A phenylalanine on one helix of the ribonuclease P protein component from an unclassified Treponema sat at the heart of this site, with hydrophobic strand residues beside it and lysines and arginines around the edge. The binder was an acidic, 69-residue helical miniprotein. All the structures and binding outcomes here came from prediction, and none was measured.

Target sequence: MSFRFRKCERLKDKKEIQRLFKEGKKCSCEGAKLFFQGNHLSHNRVVFTCARNYGNAVQRNYSRRLSREAYRLMKHQLFSGYDIVVLIYPGKDEFQERLKQLQVLFKKAGLLRRTE

Starting binder: EDEDEFSFFSAREREAFLEAYLRARANGMSISEFMDAVWDVFAEDLDEDDVIAIQAEGWELLREFEAAQ

In silico complex, binder last:
Amino acid sequence: MSFRFRKCERLKDKKEIQRLFKEGKKCSCEGAKLFFQGNHLSHNRVVFTCARNYGNAVQRNYSRRLSREAYRLMKHQLFSGYDIVVLIYPGKDEFQERLKQLQVLFKKAGLLRRTE
Amino acid sequence: EDEDEFSFFSAREREAFLEAYLRARANGMSISEFMDAVWDVFAEDLDEDDVIAIQAEGWELLREFEAAQ
Repeated sequence: MSFRFRKCERLKDKKEIQRLFKEGKKCSCEGAKLFFQGNHLSHNRVVFTCARNYGNAVQRNYSRRLSREAYRLMKHQLFSGYDIVVLIYPGKDEFQERLKQLQVLFKKAGLLRRTE
Repeated sequence: EDEDEFSFFSAREREAFLEAYLRARANGMSISEFMDAVWDVFAEDLDEDDVIAIQAEGWELLREFEAAQ
């Protein structure tokens, strides 16, 4: 099982992203939002963003890398076939907290696989 | 004043964004056409990840505004 975040797993197309915001679903937890929609592919595509008031560019880049690292550890627990945007608001840039935020968001969205 | 210097939507920014949206709608633009133009404007000065964050916040604001009408 690969923990790598491959280029094909990055949501990057302008029109697909705008369609997701127009037609997709969202859910929230403390300090984060998730926007998602089915994509008819065999894999998920994701992008990690931060609110502009998150701090300077260095802090935002660090936060996005932290989110990608947490995602790599848990992405095998997700159903496939979704386009996803994660938006992080100002808070503590700590790996375990970020991992918890993602787990809460994906659970609320119904994207976590059941073990049954 | 440096509160959320380029935070997506301070109170002033929300007002300006909504005003621009309403003008665009009066000129026949759809919400999708307006947000496409917003993307292009911000892409001139901002990295793609920041543009995507603005898109998320802008779409959310406009959908909430429209739902409240």

At the start, the binder's fourth helix lay across that phenylalanine, the target's Phe21, touching it with Ile52, Gln55, Ala56 and Trp59. Its third helix met the target's Lys14, Ile17 and Gln18. Each variant was built on the best design so far, and every mutation below is in the binder.

Variant 1 was Phe8→Tyr + Asp36→Glu + Ala56→Gly. Phe8 had rested on the target's Ala51 and Arg52, Asp36 had paired with its Lys14, and Ala56 had touched its Phe21 and Phe35. With these introduced, predicted affinity fell. Tyr8 added a hydrogen bond to Arg52 and contact with Asn53, but Glu36 and Gly56 only grazed the target. The lost salt bridge and packing probably outweighed the gain, and glycine also tends to loosen a helix.

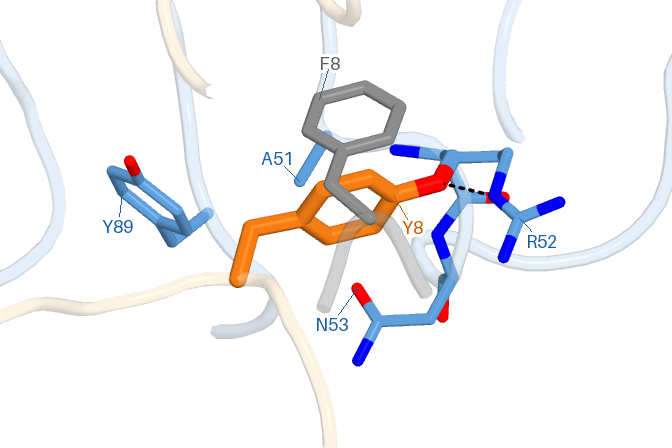
Phe8→Tyr by the target's Ala51, Arg52, Asn53 and Tyr89, with the old binder overlaid on the new pose (old side chain gray, new one orange, target residues blue). Here and below, any dashes link polar atoms that lie close in one sampled model; the discussion ignores those that don't recur across predictions.

Variant 2 was Asp50→Trp + Glu57→Ile + Glu64→Gln. Asp50 had formed salt bridges with the target's Arg60 and Arg64, Glu57 had touched its Leu87 and hydrogen-bonded to its Tyr89, and Glu64 had no steady partner. Relative to the starting design, the set weakened the modelled association. Trp50 lay against the target's Arg52 and Arg60, and Ile57 kept only Leu87. Stripping three acids from a binder facing so basic a surface was a plausible cause.

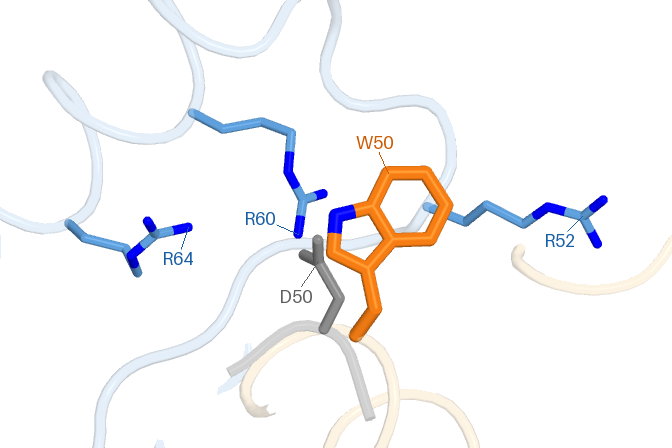
Asp50→Trp with the target's Arg52, Arg60 and Arg64.

Variant 3 was Asp4→Thr + Phe8→Met + Trp59→Ile. Asp4 had no lasting contact, Phe8 had met the target's Ala51 and Arg52, and Trp59 had covered its Phe21 and Lys22. What these did, basically, was reduce predicted binding. Met8 let go of Arg52 and Ile59 of Lys22, suggesting that broad rings covered those long side chains better.

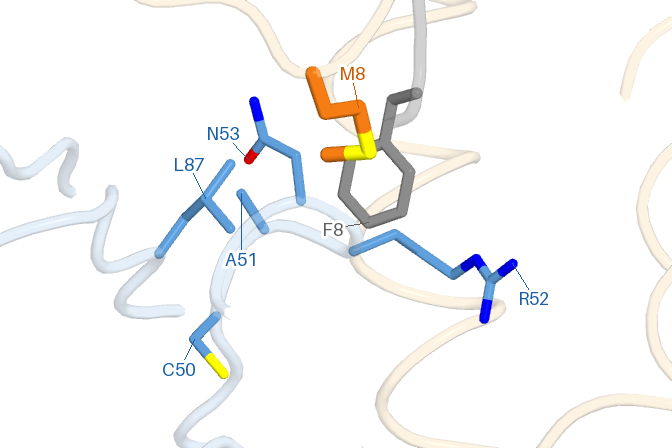
Phe8→Met near the target's Ala51, Arg52 and Asn53.

Variant 4 was Met35→Leu + Asp40→Tyr + Ala53→Arg. Met35 had a backbone hydrogen bond with the target's Gln18, Asp40 had paired with its Lys14, and Ala53 had brushed its Thr49, Cys50 and Leu87. Put simply, the binder was predicted to stick far less tightly. No reliable pose emerged, so I could only suspect the removal of Lys14's partner or the crowding of a snug spot by arginine.

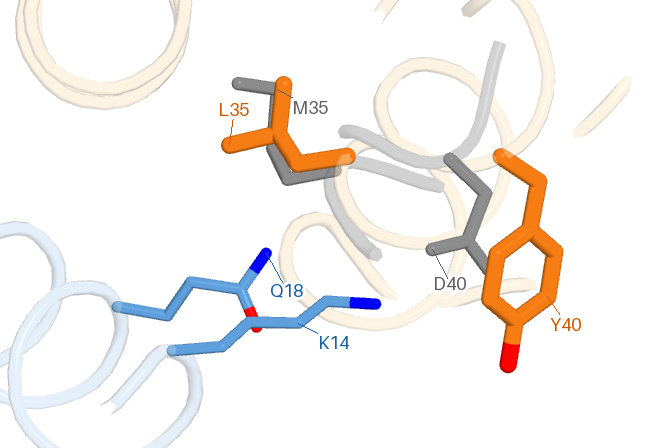
Asp40→Tyr and Met35→Leu overlaid on the earlier pose, by the target's Lys14 and Gln18.

Variant 5 was Asp4→Asn alone, at a position with no steady hold on the target. With it introduced, computed affinity held about steady. Asn4 found no partner either, so this charge seemed dispensable here.

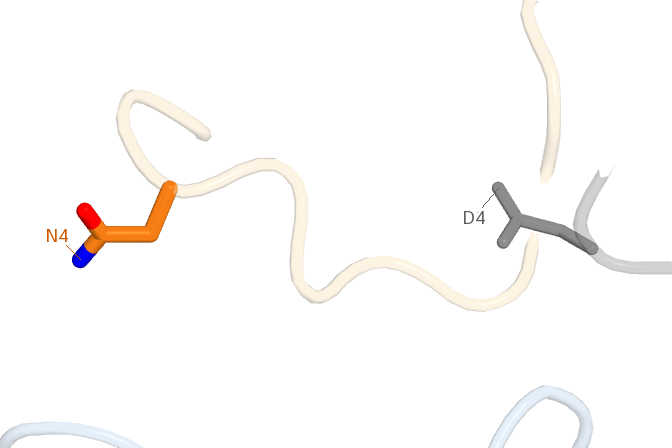
Asp4→Asn, with the old binder overlaid on the new pose and no target residue near enough to draw.

Variant 6 was Glu57→Leu, replacing the side chain that touched the target's Leu87 and hydrogen-bonded to its Tyr89. Compared with the best design so far, it hardly altered the predicted association. Leu57 kept Leu87, while the binder's Phe6 settled against Tyr89. The hydrogen bond was apparently replaceable, which made position 57 a weaker suspect in variant 2.

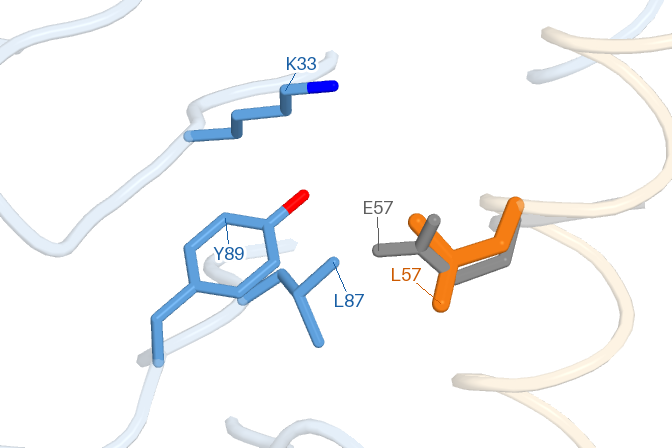
Glu57→Leu with the target's Lys33, Leu87 and Tyr89.

Variant 7 was Asp40→Tyr + Asp50→Glu + Ala56→Val. The aspartates had paired with the target's Lys14 and its Arg60 and Arg64, respectively, while Ala56 had met its Phe21 and Phe35. The effect was to reduce predicted binding sharply, leaving no trustworthy pose. Asp40→Tyr was shared with variant 4, but valine, which branches close to the backbone and suits helices poorly, could equally have been responsible.

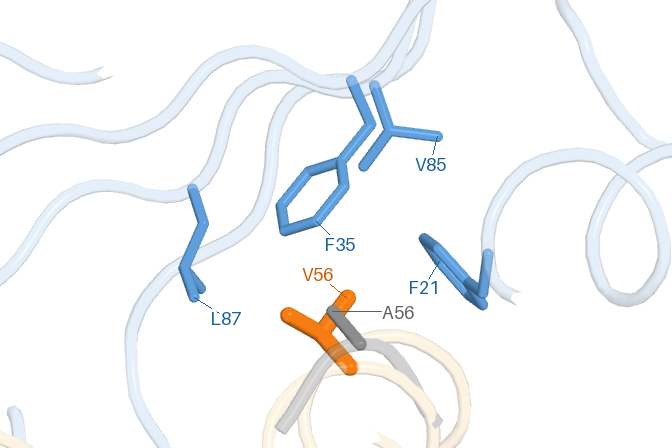
Ala56→Val among the target's Phe21, Phe35, Val85 and Leu87.

Variant 8 was Leu46→Ile + Ile54→Leu + Glu64→Asp. Only Ile54 had a steady contact, with the target's Arg52. In short, the binder was expected to stick much as before. Leu54 lost that contact, and the backbone of the binder's Ser7 gained a hydrogen bond to the target's Asn53. These conservative swaps seemed to lie outside the core of the interface.

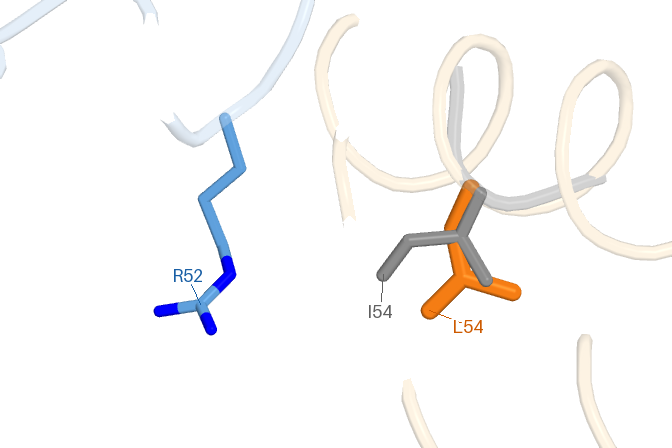
Ile54→Leu beside the target's Arg52.

Variant 9 was Leu46→Ala + Ile54→Ala + Ala56→His. Leu46 had no regular partner on the target, Ile54 had leaned on its Arg52, and Ala56 on its Phe21 and Phe35. With these in place, predicted affinity fell steeply, and the binder could not be placed with confidence. A stiff, polar ring may have fitted badly between the phenylalanines, or the two alanines may have weakened the binder's own packing.

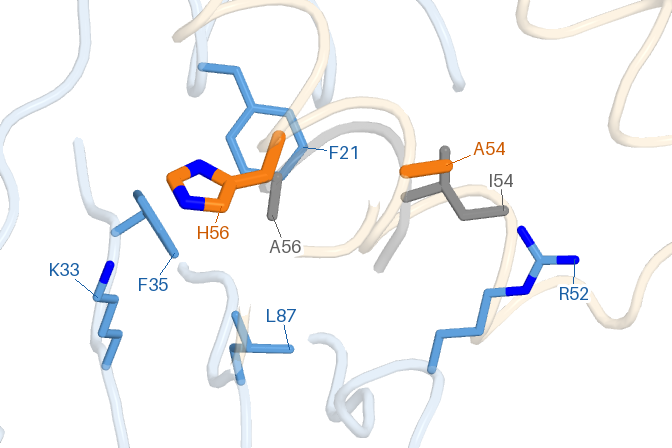
Ala56→His and Ile54→Ala with the target's Phe21, Phe35, Arg52 and Leu87.

Variant 10 was Phe6→Tyr + Ala53→Met + Ala56→Val. Phe6 had no steady contact, Ala53 had skimmed the target's Thr49, Cys50 and Leu87, and Ala56 had touched its Phe21 and Phe35. Against the best design so far, the trio greatly weakened the modelled association. Again there was no dependable pose. Valine at 56 was the common thread with variant 7, though it was never tested alone.

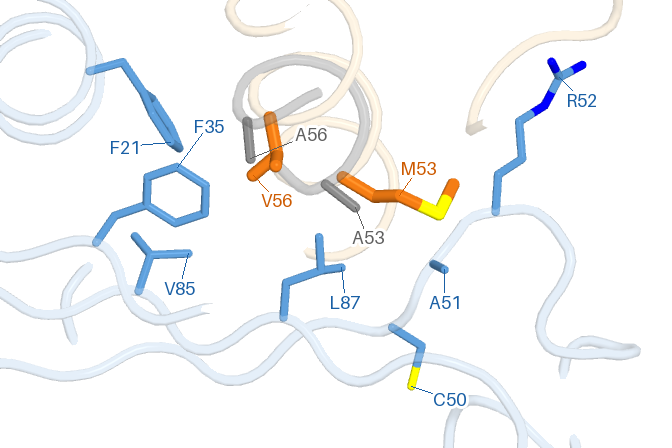
Ala56→Val and Ala53→Met near the target's Phe21, Phe35, Cys50 and Leu87.

Variant 11 was Phe6→Asp + Asp36→Ser + Trp59→Ser. Phe6 had no fixed partner, Asp36 had paired with the target's Lys14, and Trp59 had lain over its Phe21 and Lys22. What this did was cut predicted binding heavily. Ser36 still held Lys14 through hydrogen bonds, but Ser59 scarcely reached Phe21 and Asp6 only brushed the target's Arg52. Losing the two aromatic rings looked the likelier cause.

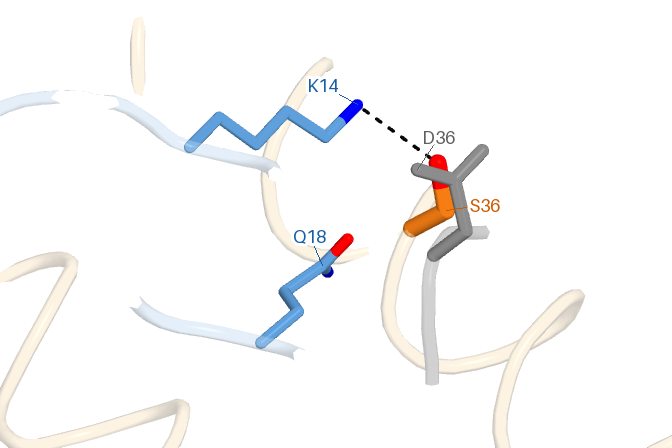
Asp36→Ser with the target's Lys14 and Gln18.

Variant 12 was Glu60→Ile, replacing a glutamate that formed salt bridges with the target's Lys26 and Lys33. Put simply, it made the binder stick more tightly in the prediction, and it was carried forward. Ile60 still lay against both lysines and also reached the target's Phe35, while the binder's Phe6 settled on the target's Glu30, Gly31 and Tyr89. Exposed salt bridges compete with water, so covering more hydrophobic surface was probably worth more.

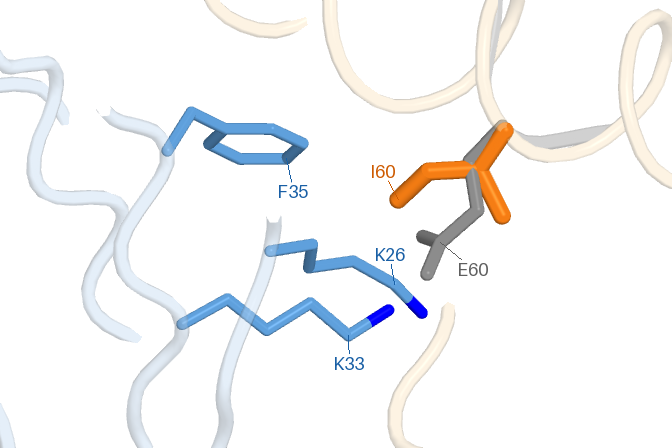
Glu60→Ile with the target's Lys26, Lys33 and Phe35.

Variant 13 was Phe6→Tyr + Asp36→Ser + Ala56→Met. Besides those new contacts, Phe6 had a backbone hydrogen bond to the target's Lys33. Asp36 had paired with its Lys14, and Ala56 had met its Phe21 and Phe35. With these introduced, predicted affinity rose, and all three were kept. Tyr6 made the same contacts as before, Ser36 hydrogen-bonded to Lys14, and Met56 spread across the target's Phe21, Lys33, Leu34, Phe35 and Leu87. Flexible, nonpolar methionine may have filled a hollow that valine and histidine could not adapt to, although no variant isolated its share.

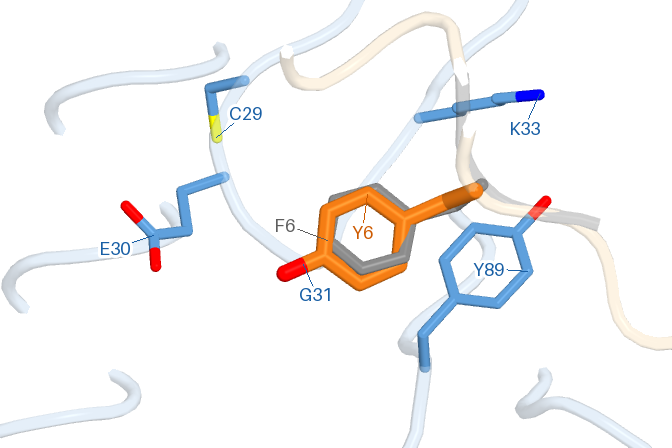
Phe6→Tyr by the target's Glu30, Gly31, Lys33 and Tyr89.

Variant 14 was Glu3→Arg + Tyr6→His + Met56→Gln. Glu3 had touched the target's Cys29 and paired with its Lys108, Tyr6 had lain along its Glu30, Gly31 and Tyr89, and Met56 had filled the hollow by its Phe21. Relative to variant 13, these weakened the computed association considerably. Arg3 had no steady partner, His6 kept only Tyr89, and Gln56 retained Phe21, Phe35 and Leu87. The charge reversal, the smaller ring and a polar amide among hydrophobic residues could each have contributed.

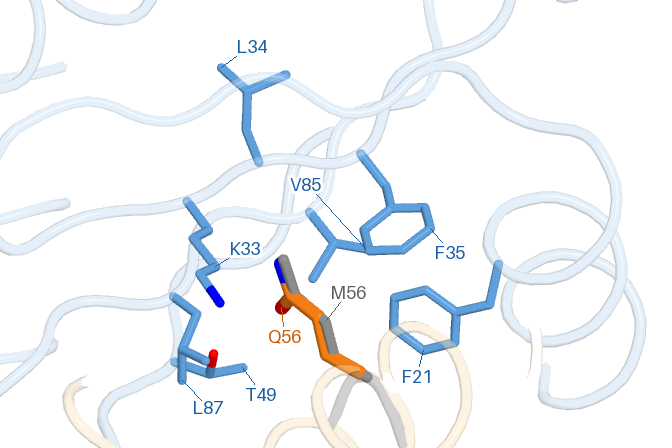
Met56→Gln among the target's Phe21, Lys33, Leu34, Phe35 and Leu87.

Variant 15 was Phe8→Tyr + Ile54→Leu + Arg63→Leu. Phe8 had touched the target's Ala51, Arg52, Asn53 and Leu87, Ile54 had met its Arg52, and Arg63 had hydrogen-bonded to its backbone at Phe21, Lys22 and Gly24. Basically, the set reduced predicted binding. Tyr8 traded Leu87 for Tyr89, Leu54 lost contact, and Leu63 merely grazed Phe21. I suspected position 63, since arginine can cap the carbonyls at a helix end and leucine cannot, though Tyr8 had also featured in variant 1.

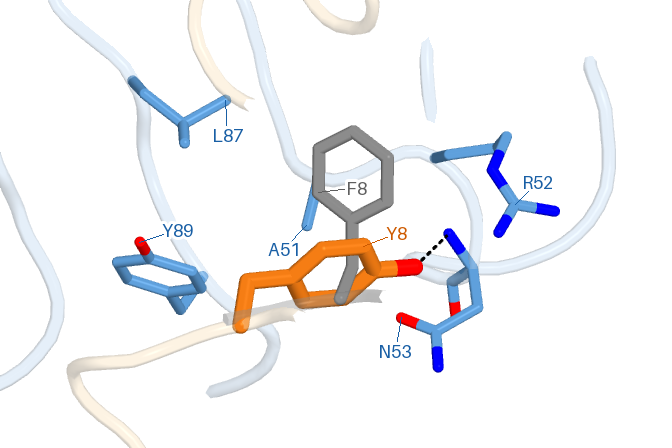
Phe8→Tyr with the target's Ala51, Arg52, Asn53, Leu87 and Tyr89.

Variant 16 was Phe8→Ile + Met56→Gln + Arg63→Val, replacing the ring by the target's Arg52, the methionine in its hollow and the arginine on its backbone. In plain terms, the binder was predicted to stick far less tightly. No convincing pose remained to inspect, but all three positions had been altered in earlier setbacks, and the costs may have added up.

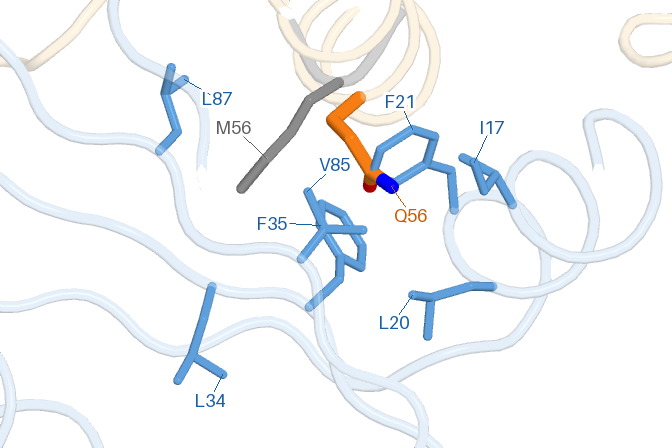
Met56→Gln overlaid on the earlier pose, near the target's Phe21, Leu34, Phe35 and Leu87.

Variant 17 was Ser32→Asp + Glu48→Arg + Ala53→Gln. By then Ser32 only skimmed the target's Gln18 and Lys22, Glu48 grazed its Lys12, and Ala53 rested on its Thr49. With these introduced, modelled affinity rose, and all three were retained. Asp32 paired with Lys22, Arg48 hydrogen-bonded to the backbone of Lys12, and Gln53 touched the target's Ala51 and Leu87 while hydrogen-bonding to its Arg52 backbone. A neutral amide may have suited that spot better than arginine or methionine had, but the pose also shifted, making credit hard to assign.

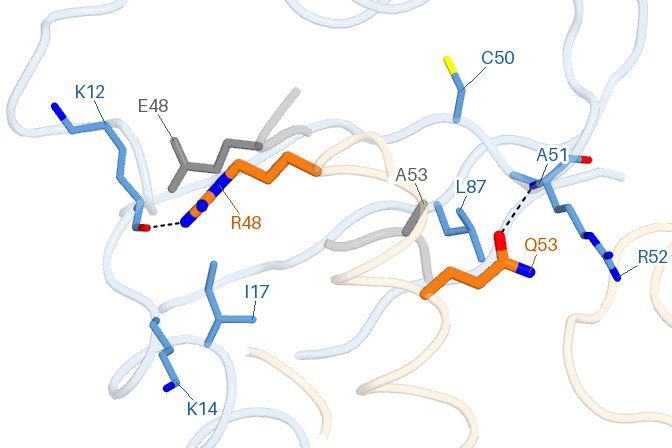
Ala53→Gln and Glu48→Arg with the target's Lys12, Ala51, Arg52 and Leu87.

Variant 18 was Glu3→Asp + Ser7→Glu + Met35→Ile. Glu3 no longer had a steady partner, while Ser7 and Met35 made backbone hydrogen bonds with the target's Arg52 and Gln18, respectively. Relative to the best design so far, these severely weakened the predicted association, and no credible pose was found. The contacts did not explain this, since backbone bonds need no particular side chain. Met35 may have supported the binder's fold, as its replacement in variant 4 also accompanied a lost pose.

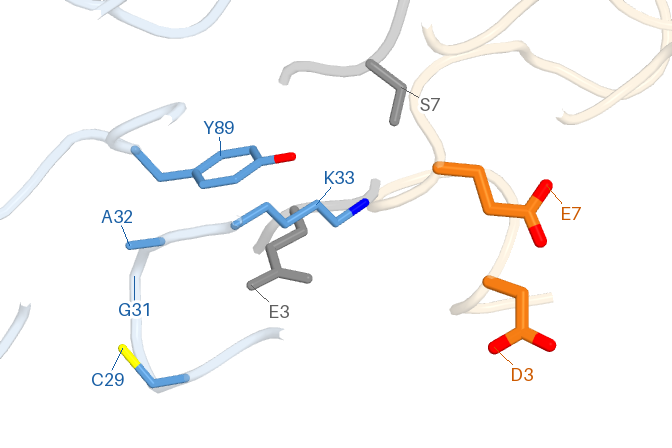
Glu3→Asp and Ser7→Glu overlaid on the earlier pose, near the target's Cys29, Gly31, Lys33 and Tyr89.

The best design overall was variant 17, carrying Phe6→Tyr + Ser32→Asp + Asp36→Ser + Glu48→Arg + Ala53→Gln + Ala56→Met + Glu60→Ile. It was predicted to bind far better than the start, with a confidently modelled interface.

Final binder: EDEDEYSFFSAREREAFLEAYLRARANGMSIDEFMSAVWDVFAEDLDRDDVIQIQMEGWILLREFEAAQ

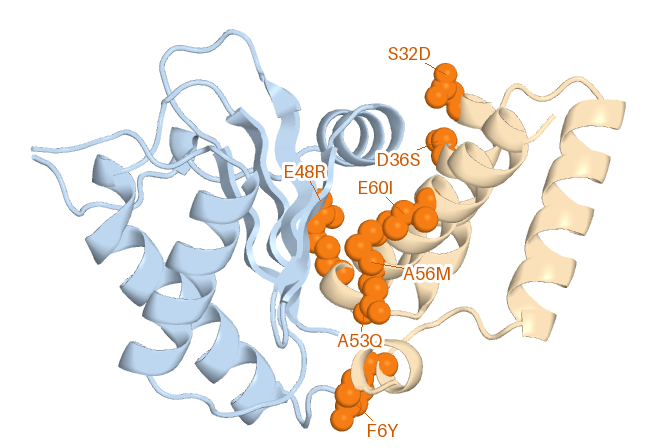
The whole final complex, with the target pale blue, the binder pale orange and side chains that differ from the start as orange spheres.

Above all, the predictions favored nonpolar cover over the target's Phe21, Phe35 and Leu87. The binder supplied it with Ile52, a flexible methionine at 56, a broad tryptophan at 59 and isoleucine at 60, the only gain traced to a single mutation. Alongside, its Trp39 covered the target's Lys14, Ile17 and Gln18, and its aromatic rings at 6 and 8 met the target's Tyr89 and Arg52.

Around that core, the predictions favored acids at binder positions 32, 40, 49 and 50, facing the target's Lys22, Lys14, Arg64 and Arg60. They also favored hydrogen-bonding side chains: the binder's Arg48, Gln53 and Arg63 for the target's backbone, and its Ser36 and Gln55 for Lys14 and Gln18. Binder positions 4, 46, 54, 57 and 64 tolerated some substitution.

The changes to avoid, though all were tested only in combination, were glycine, valine, histidine or glutamine at binder position 56, a smaller residue at 59, a nonpolar one at 63, and replacement of the binder's Phe8, Met35, Asp40 or Asp50.